Designing a nanobody against a Galdieria hydrolase

The target was 5-hydroxyisourate hydrolase from Galdieria, possibly a single domain of the protein.

Target sequence: MTDTSGLSVHVIDSVCGTAAQGIRVSLYYKENTRDEKYSLMVEDETNADGRVDQLAPDGTLAPGTYKIRFHCLEYFSKQSMTCFYPFCDVVFSVGSYFSHFHIPLILSPFGYTTYKGV

The site centred on the target's strand from Y38 to E45, where the hydrophobic L40, M41 and V42 precede the acidic E43, D44 and E45. Nearby lay R24, Y29 and a loop running from Q54 to D58.

The binder was a 118-residue nanobody, numbered sequentially along its chain rather than by an antibody scheme.

Starting binder sequence: EVQLVESGGGLVQPGGSLRLSCAASGYIIKFALLGWYRQAPGKGREFVAAIDRYGSTEYADSVKGRFTISRDNSKNTVYLQMNSLRAEDTAVYYCAARPRRVEDMRYWGQGTQVTVSS

Structure prediction before any mutation:
């Protein structure tokens, strides 16, 4: 098996209907399938378009289970707003053949939607 | 939980050598900027050396040519080889890591004492 996959994210702030610039995003990898321990791999921040286009560059994700943590309370606090979620975690699986994963997040202080994008 | 644990410190005579190691747990260093900092008694913490995910290195002027930083991603460990040690190198040495380039170092070890004395 090889590290063939990549990962991008896109966050939309549904309060304003705009890209969510400046959200810290953490990527974790589950080292052992027998427990629920995740190790931090990388952190980045969304750009002016609400994106991290190369959170994990193509060819760098090994097969396994991953978790993305979006630090949404931190984001809304900078705007003097509350947020019900301290953070939002999205867990997903990476297979053994090449793919680019895109994970959109539509975010408000009291709800979010995510799905496997293109 | 991210932990960085330094080892290899000790007492050495001027002109001697030491190799410091820093083992990470809960954190996959493959994508990280890793560094060594030091703090002498009564002084602030000062930069010593850094190595990025691609192996590019940077050194403080006071240690250039004497110290070498390296990383072994398979052992999740970063090293500092210290040669031609001088009394002014006496300090607590700290391993540090950050998941991305634009922030200050986010994760720190507890430190290991290096003493250079006759």
């Amino acid at each position: 098996m090889t590290d063939t996959s990549g990962l991008s994210v896109h966050v939309i702030d549904s309060v304003c209907g705009t890209a969510a610039q400046g959200i810290r995003v953490s990527l974790y990898y589950k080292e052992n399938t027998r427990d629920e321990k995740y190790s931090l791999m990388v952190e980045d921040e969304t750009n002016a378009d609400g994106r991290v286009d190369q959170l994990a560059p193509d060819g760098t994700l090994a097969p396994g289970t991953y978790k993305i943590r979006f630090h949404c309370l931190e984001y809304f606090s900078k705007q003097s707003m509350t947020c019900f979620y301290p953070f939002c975690d999205v867990v997903f699986s990476v297979g053994s053949y090449f793919s680019h994963f895109h994970i959109p997040l539509i975010l408000s202080p009291f709800g979010y939607t995510t799905y496997k994008g293109v | 939980e991210v932990q960085l644990v330094e080892s290899g410190g000790g007492l050495v005579q001027p002109g001697g050598s030491l190799r410091l190691s820093c083992a990470a747990s809960g954190y996959i260093i493959k994508f990280a900027l890793l560094g060594w900092y030091r703090q002498a008694p009564g002084k602030g913490r000062e930069f010593v050396a850094a190595i990025d995910r691609y192996g590019s290195t940077e050194y403080a002027d006071s240690v250039k040519g004497r110290f070498t930083i390296s990383r072994d991603n398979s052992k999740n460990t970063v090293y500092l080889q210290m040669n031609s040690l001088r009394a002014e190198d006496t300090a607590v040495y700290y391993c540090a890591a950050r998941p991305r380039r634009v922030e200050d170092m986010r994760y720190w070890g507890q430190g290991t004492q290096v003493t250079v004395s006759s």

The binder met the site with two loops, CDR1 at the hydrophobic stretch and CDR3 mainly at the acidic end. All structures and binding effects here came from computation, and none was measured. Each candidate was made from the running best, initially the starting design, and compared with it. Changes are written as the binder's old residue and position, followed by the replacement.

(1) The first candidate carried R100→Y, which left the modelled interface about the same. In CDR3, arginine had rested against the target's D44, whereas tyrosine lay against its V42 and P57. The binder's neighbouring R101 gained a salt bridge to D44, which may have offset the loss of the arginine. The change was not kept.

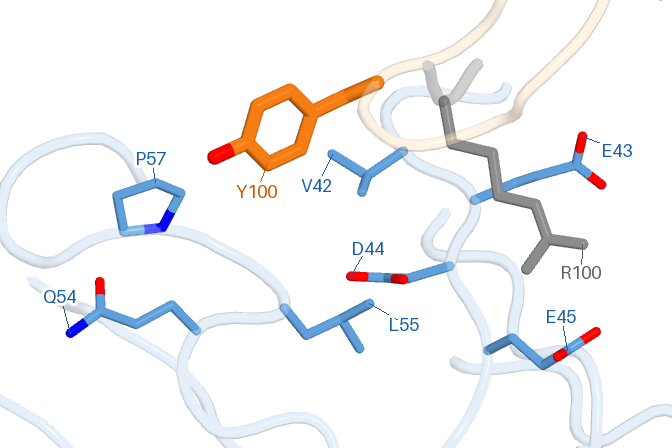
R100→Y near target V42, D44 and P57, with the old side chain gray, the new one orange and target residues blue, as in all close-ups. Dashes in these pictures mark polar contacts in a single prediction; the discussion ignores those that don't recur across predictions.

(2) With G26→H/P99→N, the modelled interface deteriorated. The glycine in CDR1 had formed a backbone hydrogen bond with target L40, and the proline in CDR3 had sat against target V42 and E43. The candidate could not be placed reliably on the target. Glycine and proline both strongly influence loop shape, so either change could have been responsible.

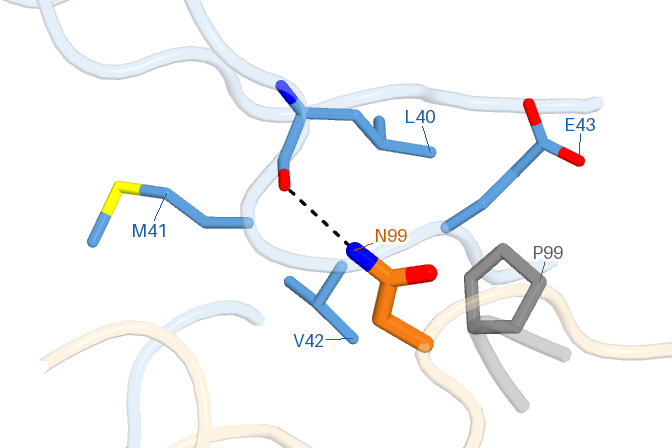
P99→N beside target L40, M41, V42 and E43.

(3) F31→M/Y107→V was predicted to diminish binding greatly. The binder's F31 had touched target M41 and T60, while its Y107 had covered target L40. No dependable binding arrangement emerged. Both changes removed an aromatic ring from a largely hydrophobic patch, a plausible cost, though their shares could not be separated.

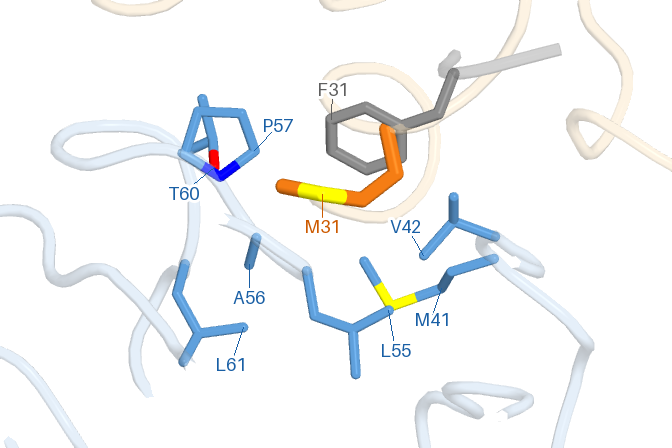
F31→M among target M41, V42, P57 and T60.

(4) The modelled interface deteriorated sharply under G26→N/K30→R, and the binder's position became uncertain. K30 in CDR1 had only grazed target T60, and arginine preserved its charge. Suspicion therefore fell more on the loss of G26, whose flexibility may have helped its backbone reach target L40.

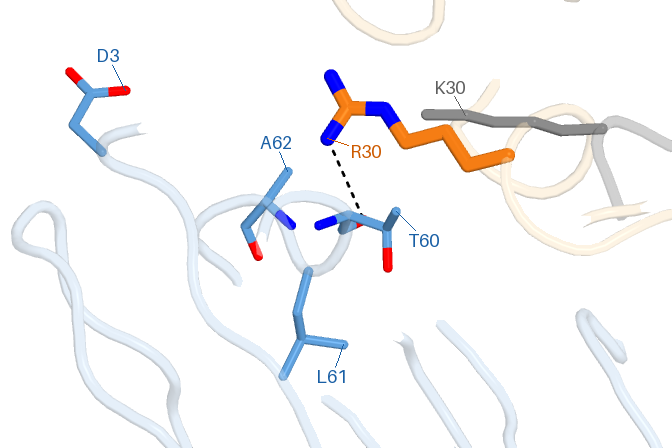
K30→R near target D3, T60 and L61.

(5) K30→Y alone was predicted to diminish binding severely. No trustworthy complex was obtained, and the lysine's faint contact with target T60 did not explain so large an effect. A residue with little direct contact could evidently still matter.

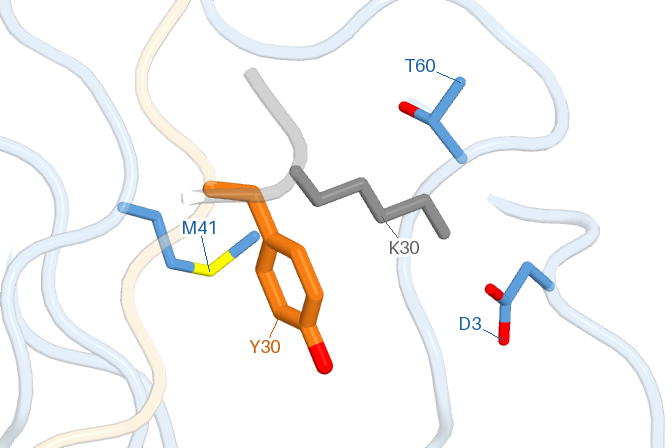
K30→Y laid onto the earlier design's pose, near target D3, M41 and T60.

(6) K30→R/R106→K left predicted binding essentially unchanged. The binder's R30 brushed target T60 as the lysine had. In CDR3, K106 kept both the salt bridge to target E43 and the potentially repulsive closeness to target R24. Conserving the charges conserved the contacts, which also strengthened the case against G26→N in candidate 4. The starting design remained the running best.

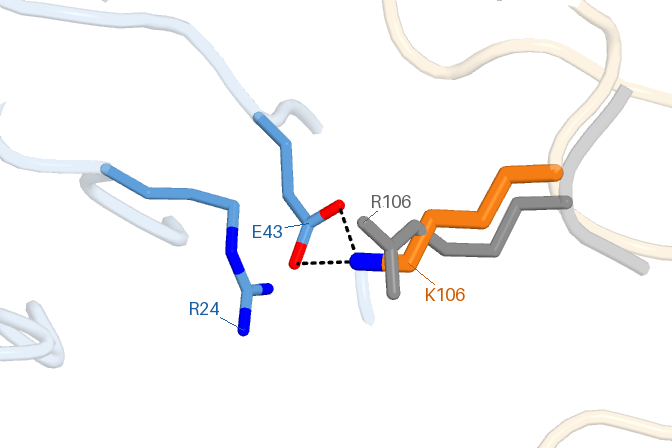
R106→K with target R24 and E43.

(7) For G26→R/I28→R, the modelled interface deteriorated greatly. Both binder residues had made backbone hydrogen bonds to target L40, and I28 had also nestled against target Y29, S39 and M41. The candidate had no convincing placement. Two long, charged side chains probably suited this close backbone pairing poorly, although neither was tested alone.

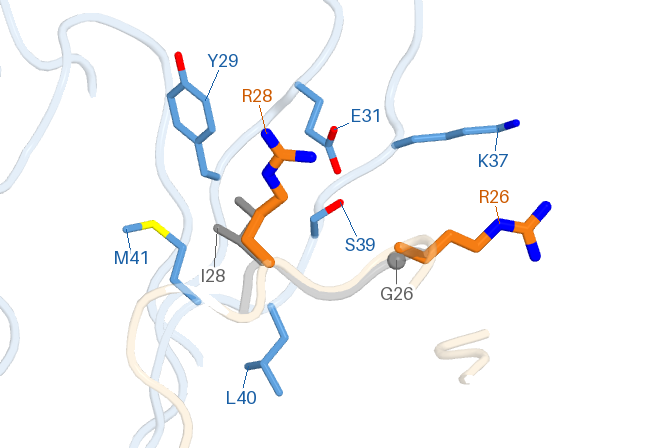
G26→R/I28→R laid onto the earlier design's pose, near target Y29, S39, L40 and M41.

(8) P99→E/R100→Y was predicted to diminish binding substantially, and it yielded no reliable complex. Since R100→Y had been neutral alone, P99→E was the likelier cause. It replaced a proline lying against target V42 and E43 with a negative charge, which the target's acidic stretch would be expected to repel.

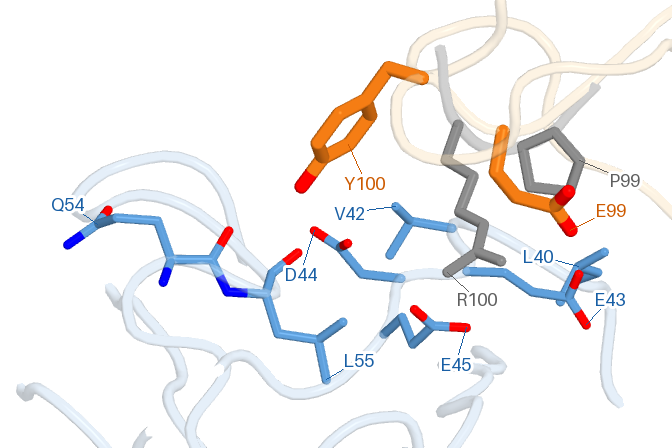
P99→E/R100→Y laid onto the earlier design's pose, near target V42, E43, D44 and E45.

(9) With P99→S, the modelled interface improved. Serine retained the proline's contacts with target V42 and E43 and added a hydrogen bond to the backbone of E43. Being small and able to donate hydrogen bonds, which proline cannot do, it seemed well suited to a close approach to the strand. This candidate became the running best.

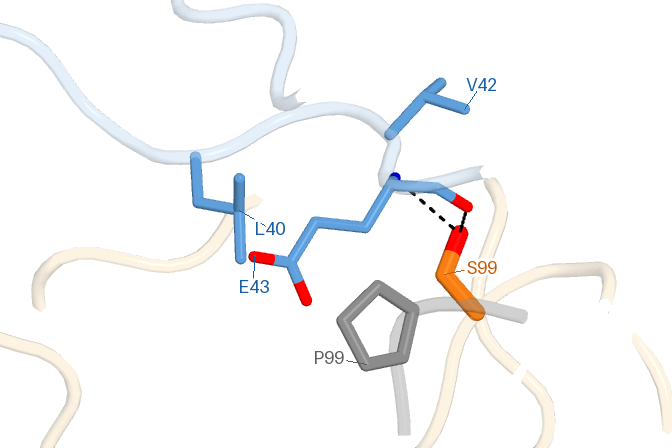
P99→S beside target L40, V42 and E43.

(10) Y27→P/S99→F was predicted to diminish binding heavily, leaving the binder without a credible placement. Its Y27 had lain against target L40, between the two CDR1 residues bonded to that backbone, and proline may have distorted this segment. Phenylalanine, meanwhile, put a bulky ring where the binder's S99 had bonded to target E43. Either could have sufficed.

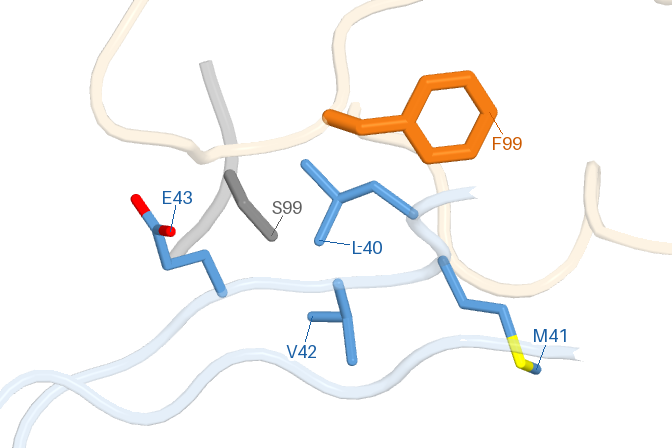
S99→F beside target L40, M41, V42 and E43.

(11) G26→H on its own made the modelled interface deteriorate drastically, with no dependable complex. This isolated a change first seen in candidate 2. The binder's bond from G26 to target L40 had used only backbone atoms, so the inference was that this position needed glycine's small size or its unusual backbone angles.

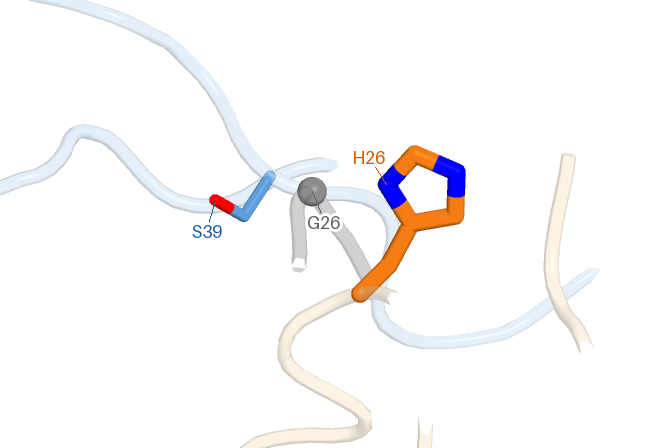
G26→H near target S39.

(12) A large deterioration of the modelled interface followed S99→L/Y107→K. In the running best, the binder's Y107 both covered target L40 and hydrogen-bonded to target E43, while its S99 bonded to the E43 backbone. The candidate could not be positioned with confidence. Leucine lacked the serine's hydroxyl, and lysine, though opposite in charge to E43, lacked the tyrosine's ring. The blame could not be divided.

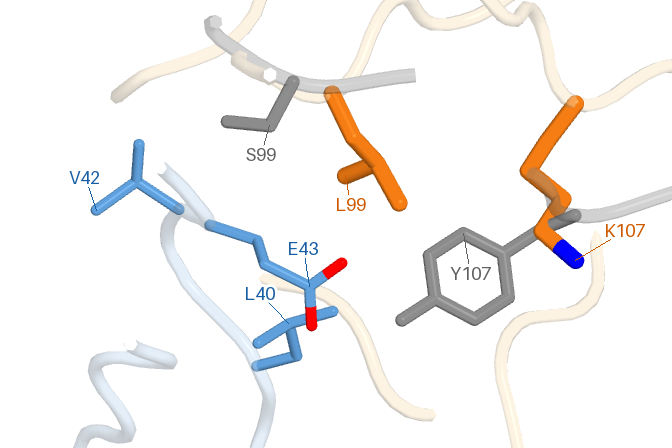
S99→L/Y107→K near target L40, V42 and E43.

(13) G26→L/R101→S was predicted to diminish binding greatly, and its placement was unreliable. The binder lost both the glycine paired with target L40 and the CDR3 arginine that had formed a salt bridge with target D44. Because every other replacement of G26 had also fared badly, the result said little about R101 itself.

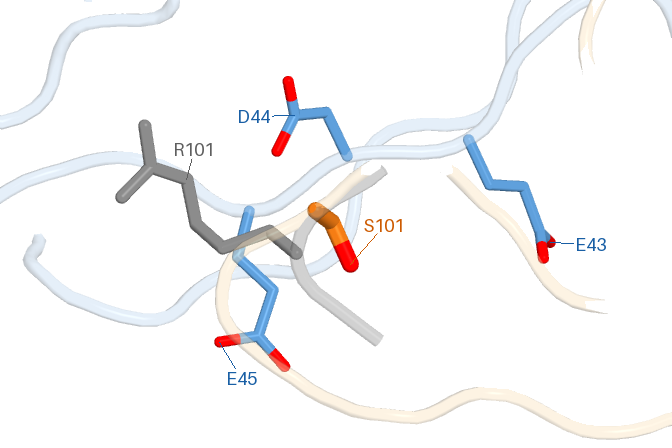
R101→S laid onto the earlier design's pose, near target E43, D44 and E45.

(14) Under I28→S/S99→F, the modelled interface deteriorated steeply and no secure arrangement was found. Serine offered much less surface than the binder's I28 had presented to target Y29 and S39. Phenylalanine again displaced the small hydrogen-bonding residue beside target V42 and E43. Both loops were altered, so neither could be singled out.

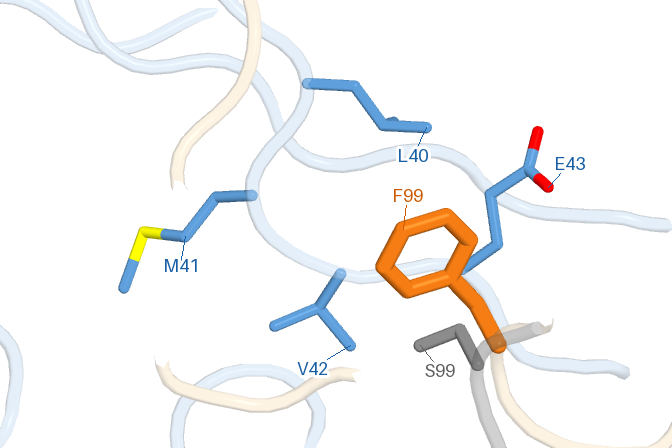
S99→F laid onto the earlier design's pose, near target L40, M41, V42 and E43.

(15) Y27→V/Y107→K was predicted to diminish binding severely. The two binder tyrosines, one from each loop, had both leaned on target L40, and Y107 had also bonded to target E43. Without them, the complex could not be modelled convincingly. Stripping both rings from around one leucine was a plausible cause, though the pair did not show which mattered more.

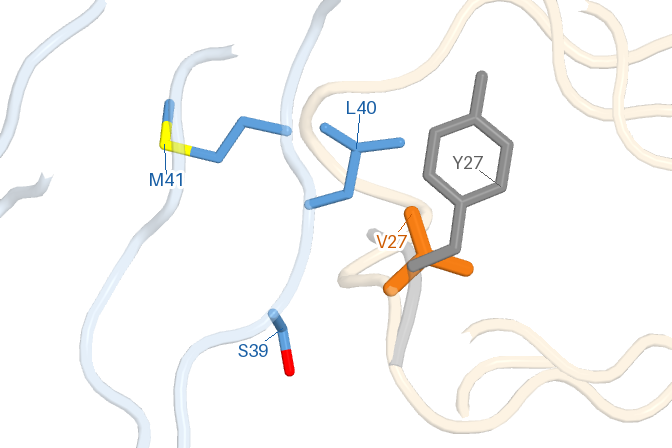
Y27→V near target S39, L40 and M41.

(16) F31→Y/R100→V was predicted to boost binding. The binder's Y31 kept the contact with target M41 and exchanged V42 and T60 for P57. V100 made no lasting contact, although in the running best R100 had formed a salt bridge with target D44 and hydrogen bonds to the backbones of E43, Q54 and L55. Elsewhere, the binder's R53 in CDR2 gained a salt bridge to target D58 and a hydrogen bond to the P57 backbone, and its R101 came to rest on target V42. These gains may have outweighed the losses, but neither change could be credited alone. Both were carried forward with S99.

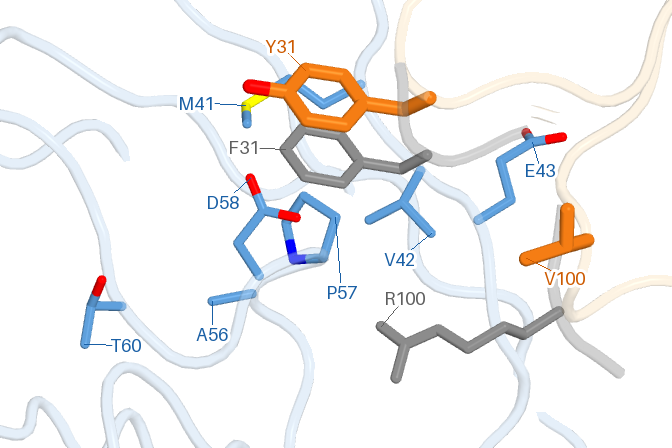
F31→Y/R100→V near target M41, V42, E43, P57 and D58.

(17) The modelled interface improved with L33→A/V102→I. The binder's position 33 had no persistent target contact before or after, so any effect there was presumably indirect. In CDR3, the slightly larger isoleucine kept the valine's contact with target E43 and also reached D44. That extra surface may have helped, but it was not tested separately. Both changes were kept.

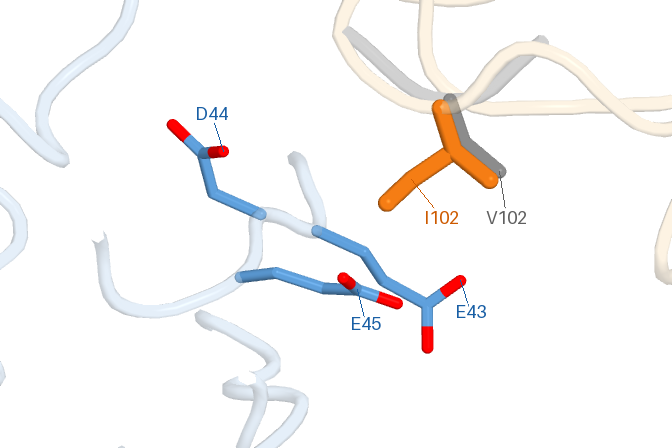
V102→I beside target E43, D44 and E45.

Candidate 17 was the best design overall, carrying F31→Y/L33→A/P99→S/R100→V/V102→I. It was predicted to bind far better than the starting design, and its interface was modelled with confidence.

Final binder sequence: EVQLVESGGGLVQPGGSLRLSCAASGYIIKYAALGWYRQAPGKGREFVAAIDRYGSTEYADSVKGRFTISRDNSKNTVYLQMNSLRAEDTAVYYCAARSVRIEDMRYWGQGTQVTVSS

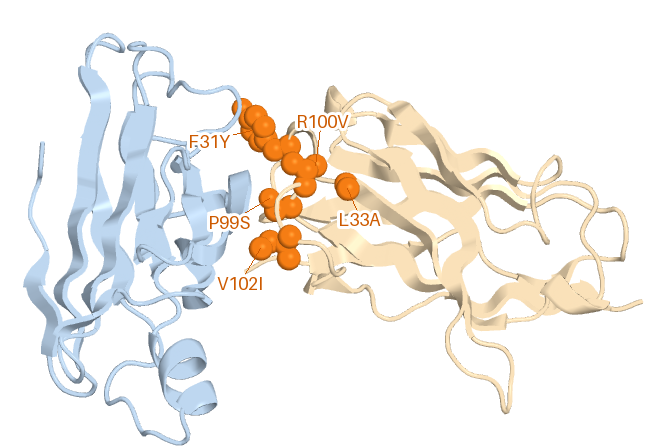
The whole final complex, with the target pale blue, the binder pale orange and the side chains that differ from the start shown as orange spheres.

For this target, the predictions favored a binder that paired its backbone with target L40, through glycine at position 26 and isoleucine at 28. The binder's Y27 and Y107, joined by framework V2, surrounded that leucine, and an aromatic residue at binder position 31 covered target M41. Most of these side chains were changed only in pairs, so their individual importance remained an inference.

Toward the acidic end, the predictions favored a small hydrogen-bonding serine at binder position 99 and a branched hydrophobic residue at 102. Positive charges met the target's acids: binder R101 with D44, R53 with D58, and arginine or lysine at 106 with E43. Position 100 did not need to be charged, or even to touch the target.

The predictions argued against replacing the binder's G26 or putting tyrosine at its position 30. Less directly, they also disfavored bulky or acidic residues at 99, arginine or serine at 28, and removal of the aromatic rings around target L40 and M41.